Side-chain changes in a minibinder against an SprT-like protein

A tyrosine on a target helix marks this binding site, with leucines, several glutamates and an acidic loop around it. The target is an SprT-like domain-containing protein from Gammaproteobacteria, and the binder is a helical minibinder of 66 residues.

Target sequence: MLYIHGGNKKQIELSHQLYNFCCNGLFKEDNIPNIDLTIHKVEDALAWTDYEGDGKFFIEIEETLDQKKFIITMCHEMIHVCQFLSGVEVSELSAYHYEEKIAEQFYHEELRLNHSPLDLNED

Starting binder sequence: GSFARVAREVEQQLGRNPSAEELEAMIPLMERVVEQYEGQPSSERGYRGYEELLARLEAQLARVRQ

A model of the two together, with the target as the first chain:
């Protein structure tokens, strides 16, 4: 489950879309994280993830990020969630290495799902 | 993650004599850290460690490309 505090409407929508995308692509069905996300002012980071145990995570993301940076940053933190759940070393450089690849896959999936003929035909 | 953790990992990689490709990947990351840190109200005004680390990465990339 994803619970969100703060953020504008677009950030909230993107957070749900990114959570669902990552859960379908990064996590197995029996290893789905529970995330408490706060979108607010973040100091000394763009975002950070704290693992609370039993598949429960606390994530903070900087509220002033534009849409592109928000998407990439959320992907970055979801990689950390994956690292925690998989028991592998939590690495910032590894997360930075993969974040754009995952964000690009999200963009492709989002465009495919939202480019129905009805969505493309504005009046 | 925190800016300090990113910087620590970058310093560790820099000590491992990274390739040009690895340096090219780390430089944009450190640029983001520097930009974001400088935009925050900082309790450590005047701290230049992230900027200095970025300069070290750029210098090393220039050396490796020679």

All structures and binding effects described here come from computation rather than experiment. Each step makes one or more mutations in the baseline, the best binder so far, and is judged against it.

What does G46I do in the loop after the binder's second helix? It is predicted to strengthen binding greatly and becomes the baseline. Glycine has no steady target contact, whereas isoleucine rests against target D44. The pose also shifts: binder F3 lets go of D44, binder R5 and V10 reach target V90 and L93, and a backbone hydrogen bond to target E92 passes from binder G1 to S2. The benefit may owe as much to this reseating as to the isoleucine's own contact.

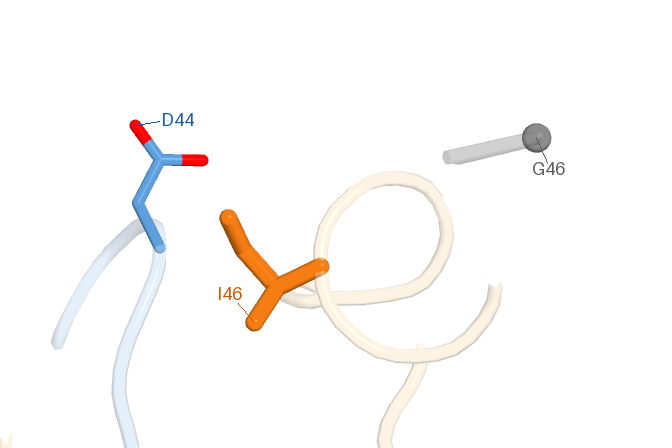
G46I near target D44, with the old binder laid onto the new pose, the old side chain gray, the new one orange and the target residue blue. Throughout, dashed lines are the polar contacts of just the one model drawn; the text follows the consensus of the predictions, so the two can differ.

How does R5N+I46K fare? It is computed to be highly unfavorable, and the baseline stays. Binder R5, in the first helix, had lain against target V90 and E92, and I46 against target D44. The variant cannot be placed reliably on the target, so its contacts offer no explanation and neither mutation can be singled out.

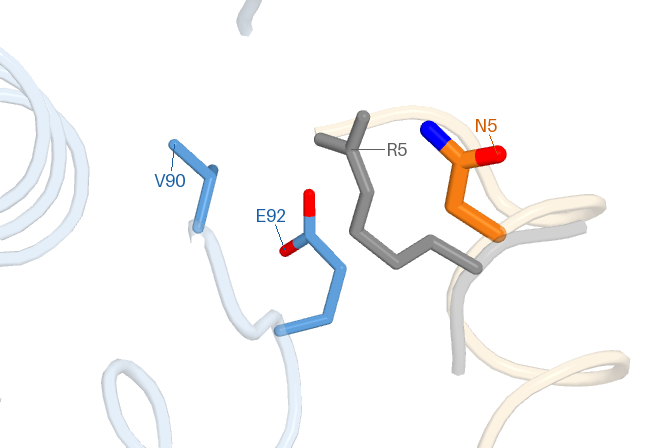
R5N with target V90 and E92.

What follows from Q13F+Y37H, in the first and second helices? The pair is computed to be favorable and is carried forward. Binder Q13 only grazed target L93, and phenylalanine finds no lasting contact. Binder Y37 touched target A45 and L46 and hydrogen-bonded to the L46 backbone, while the smaller histidine lies against target L46 and Y96. Elsewhere, binder M26 reaches target L93, and binder S42 pairs its backbone with that of target D44. Histidine may fit better between the target's loop and helix, though its share is not isolated.

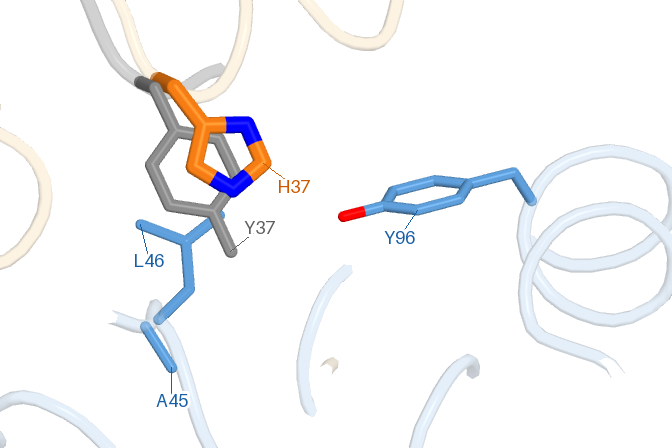
Y37H with target A45, L46 and Y96.

What is the effect of E9D in the first helix? It is predicted to weaken binding sharply and is dropped. Glutamate hydrogen-bonds to target S91 and the backbone of E92 and L93, nestling against all of them. Aspartate keeps the backbone bonds and the L93 contact, but loses the S91 bond and the close fit with S91 and E92. Since the charge is unchanged, reach appears to be what matters.

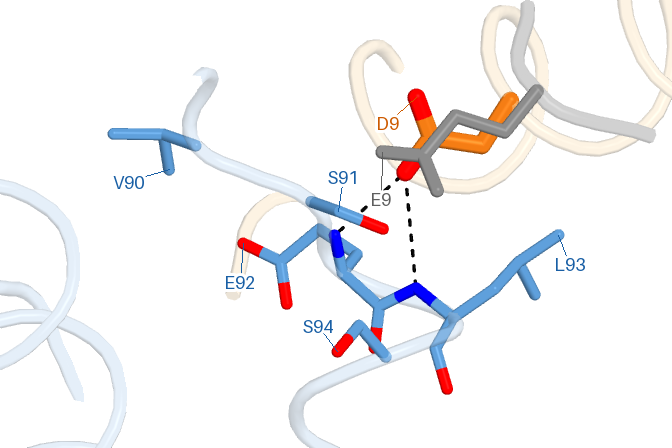
E9D beside the target stretch from V90 to S94.

Where does V10I+S43A leave the design? It is predicted to strengthen binding, and both mutations join the baseline. In the first helix, isoleucine meets target L93 as valine did, perhaps covering the leucine more fully with its extra carbon. In the loop, binder S43 only brushed target L46 and alanine has no steady partner, but neighboring S42 gains contact with target V42. Either mutation could be responsible.

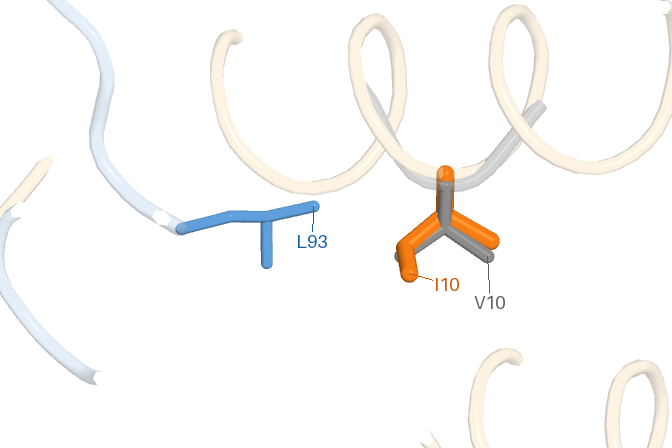
V10I with target L93.

Does M26R, in the second helix, change anything? It is computed to be about neutral, so methionine stays. Arginine also leans on target L93, presumably through the nonpolar stem of its side chain. Binder H37 gains a hydrogen bond to target Y96, while binder Q36 loses its bond to target E99.

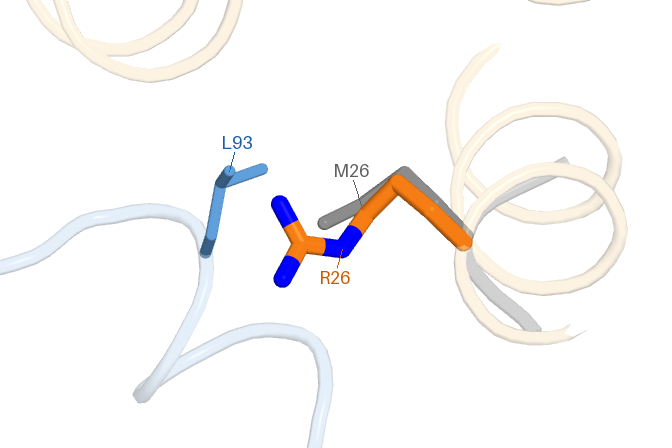
M26R with target L93.

What comes of Q36D+Y50N, in the second and third helices? This step is computed to be strongly unfavorable and is set aside. Binder Q36 hydrogen-bonds to target E99 and, through its backbone, to target K69. Aspartate keeps the backbone bond and adds a salt bridge to K69, but puts a negative charge near E99. Asparagine loses the faint contact of binder Y50 with target Y96. Charge repulsion is a plausible cost, as is removing an aromatic ring that may support the binder's fold.

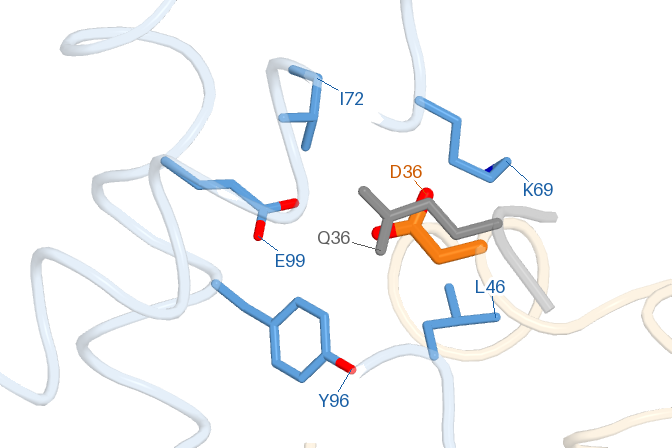
Q36D with target L46, K69, I72, Y96 and E99.

And Q36R+H37Y, side by side in the second helix? The combination is predicted to weaken binding and is not kept. Arginine replaces the glutamine's hydrogen bonds with a salt bridge to target E99, a hydrogen bond to T73 and contact with L46 and I72. Tyrosine returns to target A45 and hydrogen-bonds to Y96 instead of lying against it. Binder S42, meanwhile, loses target V42 and a backbone bond to A45. The loosened loop may outweigh the arginine's gains.

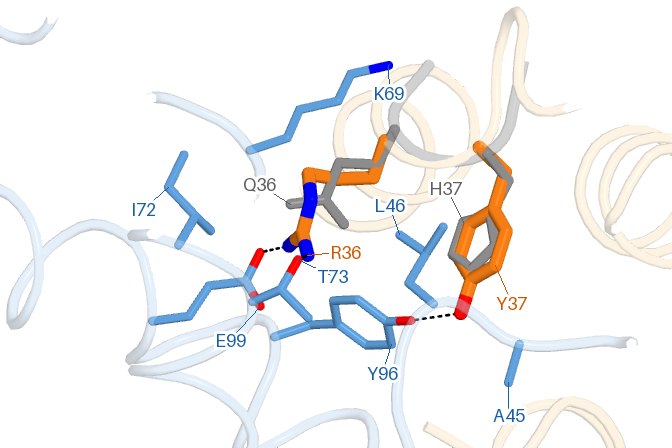
Q36R+H37Y with target A45, L46, K69, I72, T73, Y96 and E99.

How does G1N+S42I, at the binder's N-terminus and in its interface loop, compare? It is computed to be unfavorable, leaving the baseline in place. Asparagine preserves the glycine's backbone bonds to target A47 and E77 and adds contacts with L46, H76 and Y96. Serine, however, had fitted against target V42 and E62 and hydrogen-bonded to the backbone of D44 and A45, whereas isoleucine merely skims A45. A bulky side chain probably cannot sit close enough for the loops to pair.

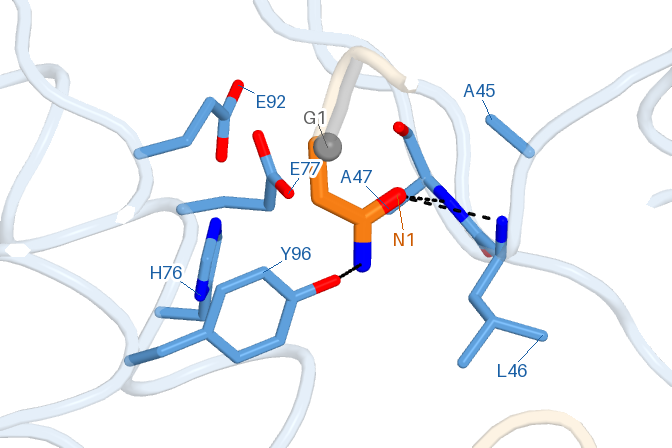
G1N with target residues including L46, A47, H76, E77 and Y96.

What happens with V33R in the second helix? Binding is predicted to weaken greatly, and valine is retained. Arginine keeps the valine's contact with target Y96 and forms salt bridges to target E99 and E100, while binder H37 comes away from Y96. The contacts alone do not explain so large a penalty. One possibility is that a long, charged side chain crowds the space around the tyrosine.

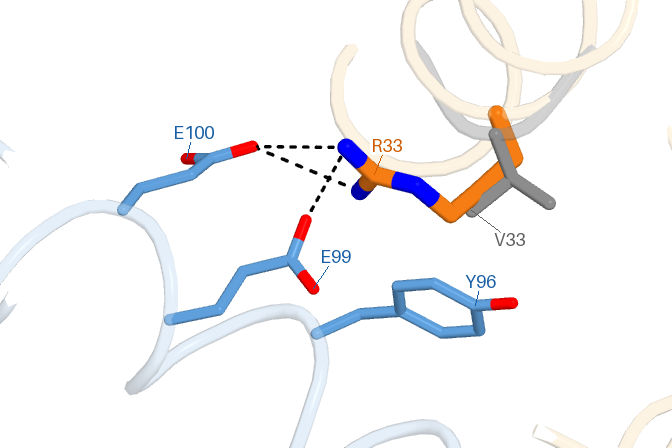
V33R with target Y96, E99 and E100.

What about S2D+Q36L? Predicted binding is essentially unchanged, and so is the baseline. Near the N-terminus, aspartate keeps the serine's contact with target W48 and its backbone bond to E92, and also presses against E92. Leucine gives up the glutamine's hydrogen bond to target E99 but settles among L46, K69, I72 and Y96. Nonpolar contact may compensate for the lost bond, although the mutations could also be offsetting each other.

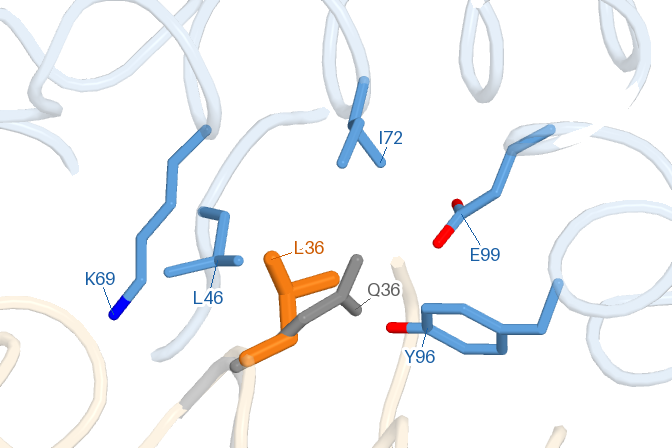
Q36L with target L46, K69, I72, Y96 and E99.

How does the design respond to S2E+E9P? The pair is computed to be very unfavorable and is discarded. Proline retains only the contact with target L93, losing all the hydrogen bonds of binder E9, and may distort the first helix. Glutamate at position 2 hardly reaches target W48 and E92, and binder G1 loses its bonds to target A47 and E77. The result agrees with E9D, though the disturbed N-terminus may contribute.

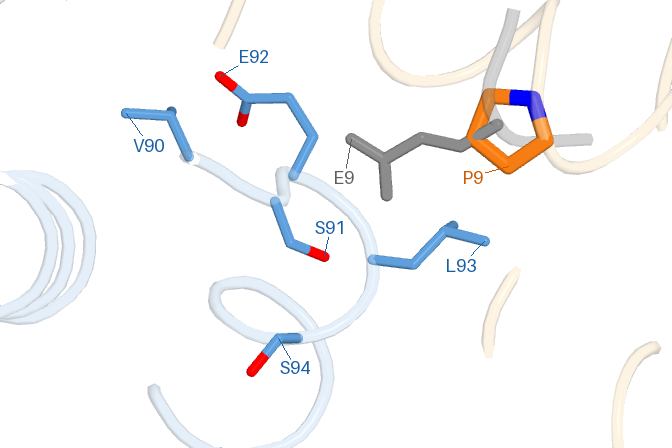
E9P beside the target stretch from V90 to S94.

What does S2Y do on its own? It is predicted to weaken binding, so serine stays. Tyrosine spreads across target W48, E77, H80 and E92 and hydrogen-bonds to E77 and the T49 backbone. Yet the serine's backbone bond to E92 disappears, and binder H37 and S42 lose their contacts with target Y96 and V42, respectively. Making room for the ring may unsettle the rest of the interface.

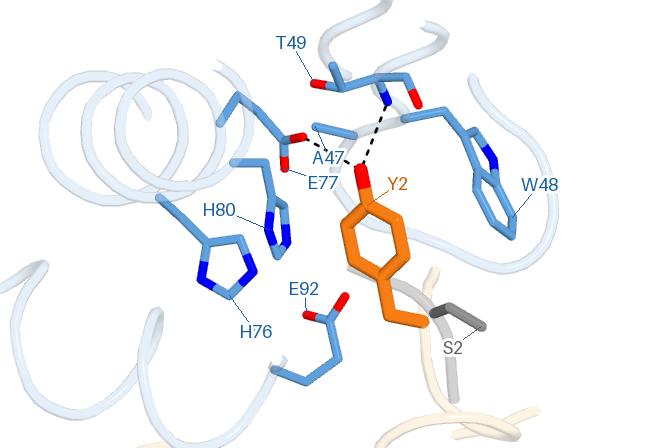
S2Y with target residues including W48, T49, E77, H80 and E92.

Which way does V6K+S42W go? It is computed to be highly unfavorable and is not adopted. Binder V6, in the first helix, had touched target E92, and S42 had tucked against the target loop around D44. No dependable pose emerges for the variant. Tryptophan may be too large for the serine's place, in keeping with the step containing S42I, but the lysine could also be at fault.

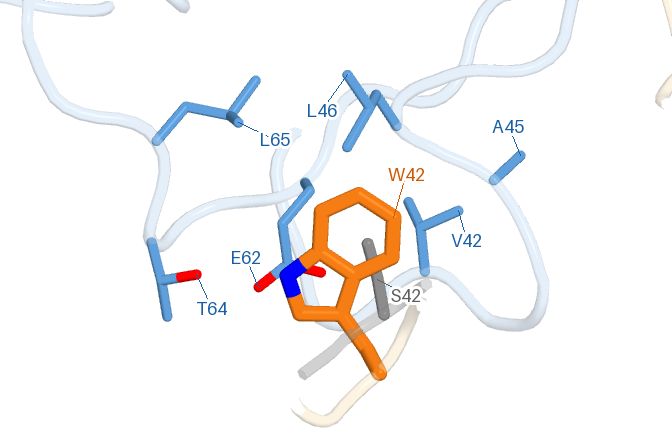
S42W, with the variant laid onto the earlier design's pose, near target V42, A45, L46, E62, T64 and L65.

What is the outcome of Q36N+H37W? These mutations are predicted to weaken binding severely, and neither is kept. The shorter asparagine holds the backbone bond to target K69 but no longer bonds to E99. Tryptophan touches target A45 and L46, giving up the histidine's contact with Y96. Binder S2, R5 and S42 lose contacts too. As with tyrosine, a larger ring at position 37 may fit less well, though it never changes alone.

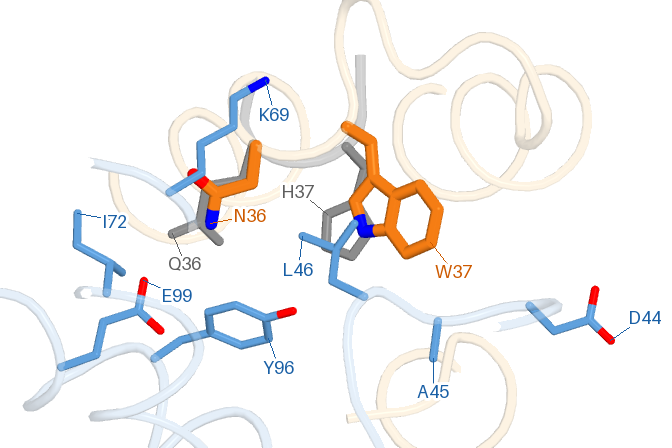
Q36N+H37W with target residues including A45, L46, K69, Y96 and E99.

How does I10M+V33T turn out? It is computed to be unfavorable, and the baseline holds. Methionine still meets target L93 and threonine still meets target Y96, while binder S42 loses target V42. The contacts say little about the cause. A more flexible chain against the leucine, or a polar hydroxyl against the tyrosine ring, could be less suitable.

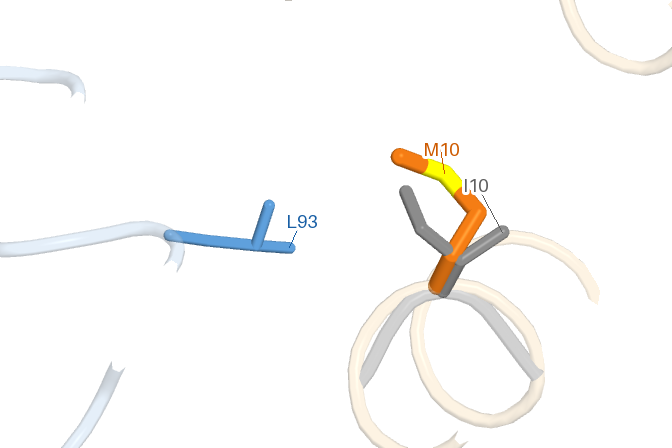
I10M with target L93.

What results from S2R+V33I? The pair is predicted to weaken binding and is left behind. Arginine keeps the contact with target W48, forms salt bridges to E77 and E92, and bonds to the A47 backbone, while binder G1 loses its own bonds to A47 and E77. Isoleucine lies against target Y96 just as valine did. The arginine appears to displace the N-terminus, although added bulk at position 33 may also count.

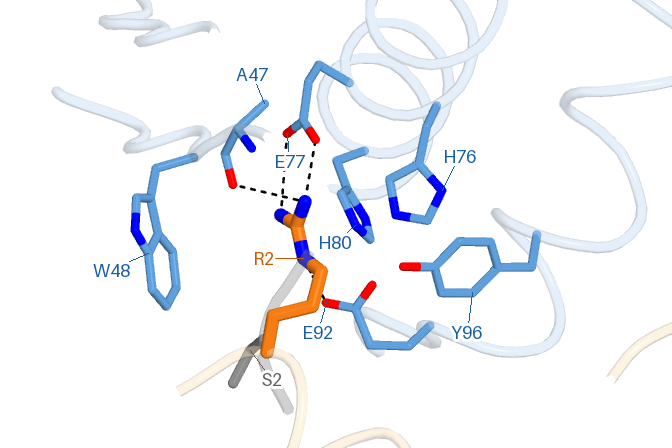
S2R with target residues including A47, W48, E77 and E92.

The best design overall carries V10I+Q13F+Y37H+S43A+G46I. It is predicted to bind far more strongly than the start, and its interface is modelled with confidence.

Final binder sequence: GSFARVAREIEQFLGRNPSAEELEAMIPLMERVVEQHEGQPSAERIYRGYEELLARLEAQLARVRQ

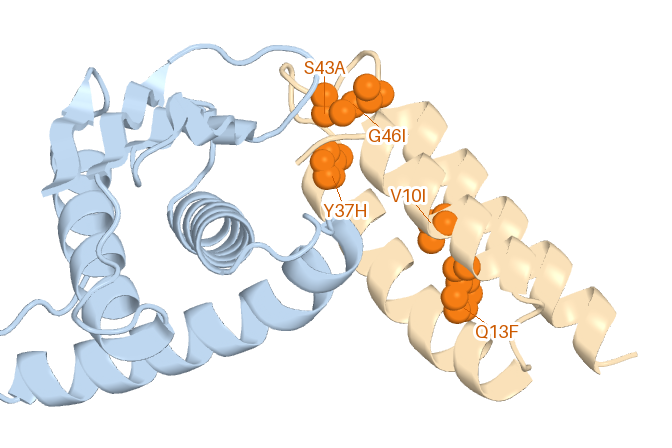
The whole final complex, with the target pale blue, the binder pale orange and the side chains that differ from the start as orange spheres.

The predictions favor small residues where the binder's backbone bonds to the target: G1 at target A47 and E77, S2 at target E92, and S42 at target D44 and A45. They favor isoleucine over glycine at binder position 46, beside target D44, and a full-length glutamate at position 9 to reach target S91 and the backbone of E92 and L93.

Along the helices, the preferred design sets I10 and M26 against target L93, and compact V33 and H37 against target Y96, although the evidence for positions 10 and 37 comes from paired mutations. Position 26 tolerates arginine. Position 36 suits glutamine, which reaches target E99, and appears to accept leucine, tried alongside aspartate at position 2.

The predictions argue against shortening binder E9, placing arginine at position 33 or putting a large side chain at position 2. Less directly, they disfavor bulk at 42, larger rings at 37 and shorter polar residues at 36. Extra salt bridges to this acidic surface do not by themselves improve predicted binding, and keeping the backbone hydrogen bonds and the close fit around target Y96 looks more useful.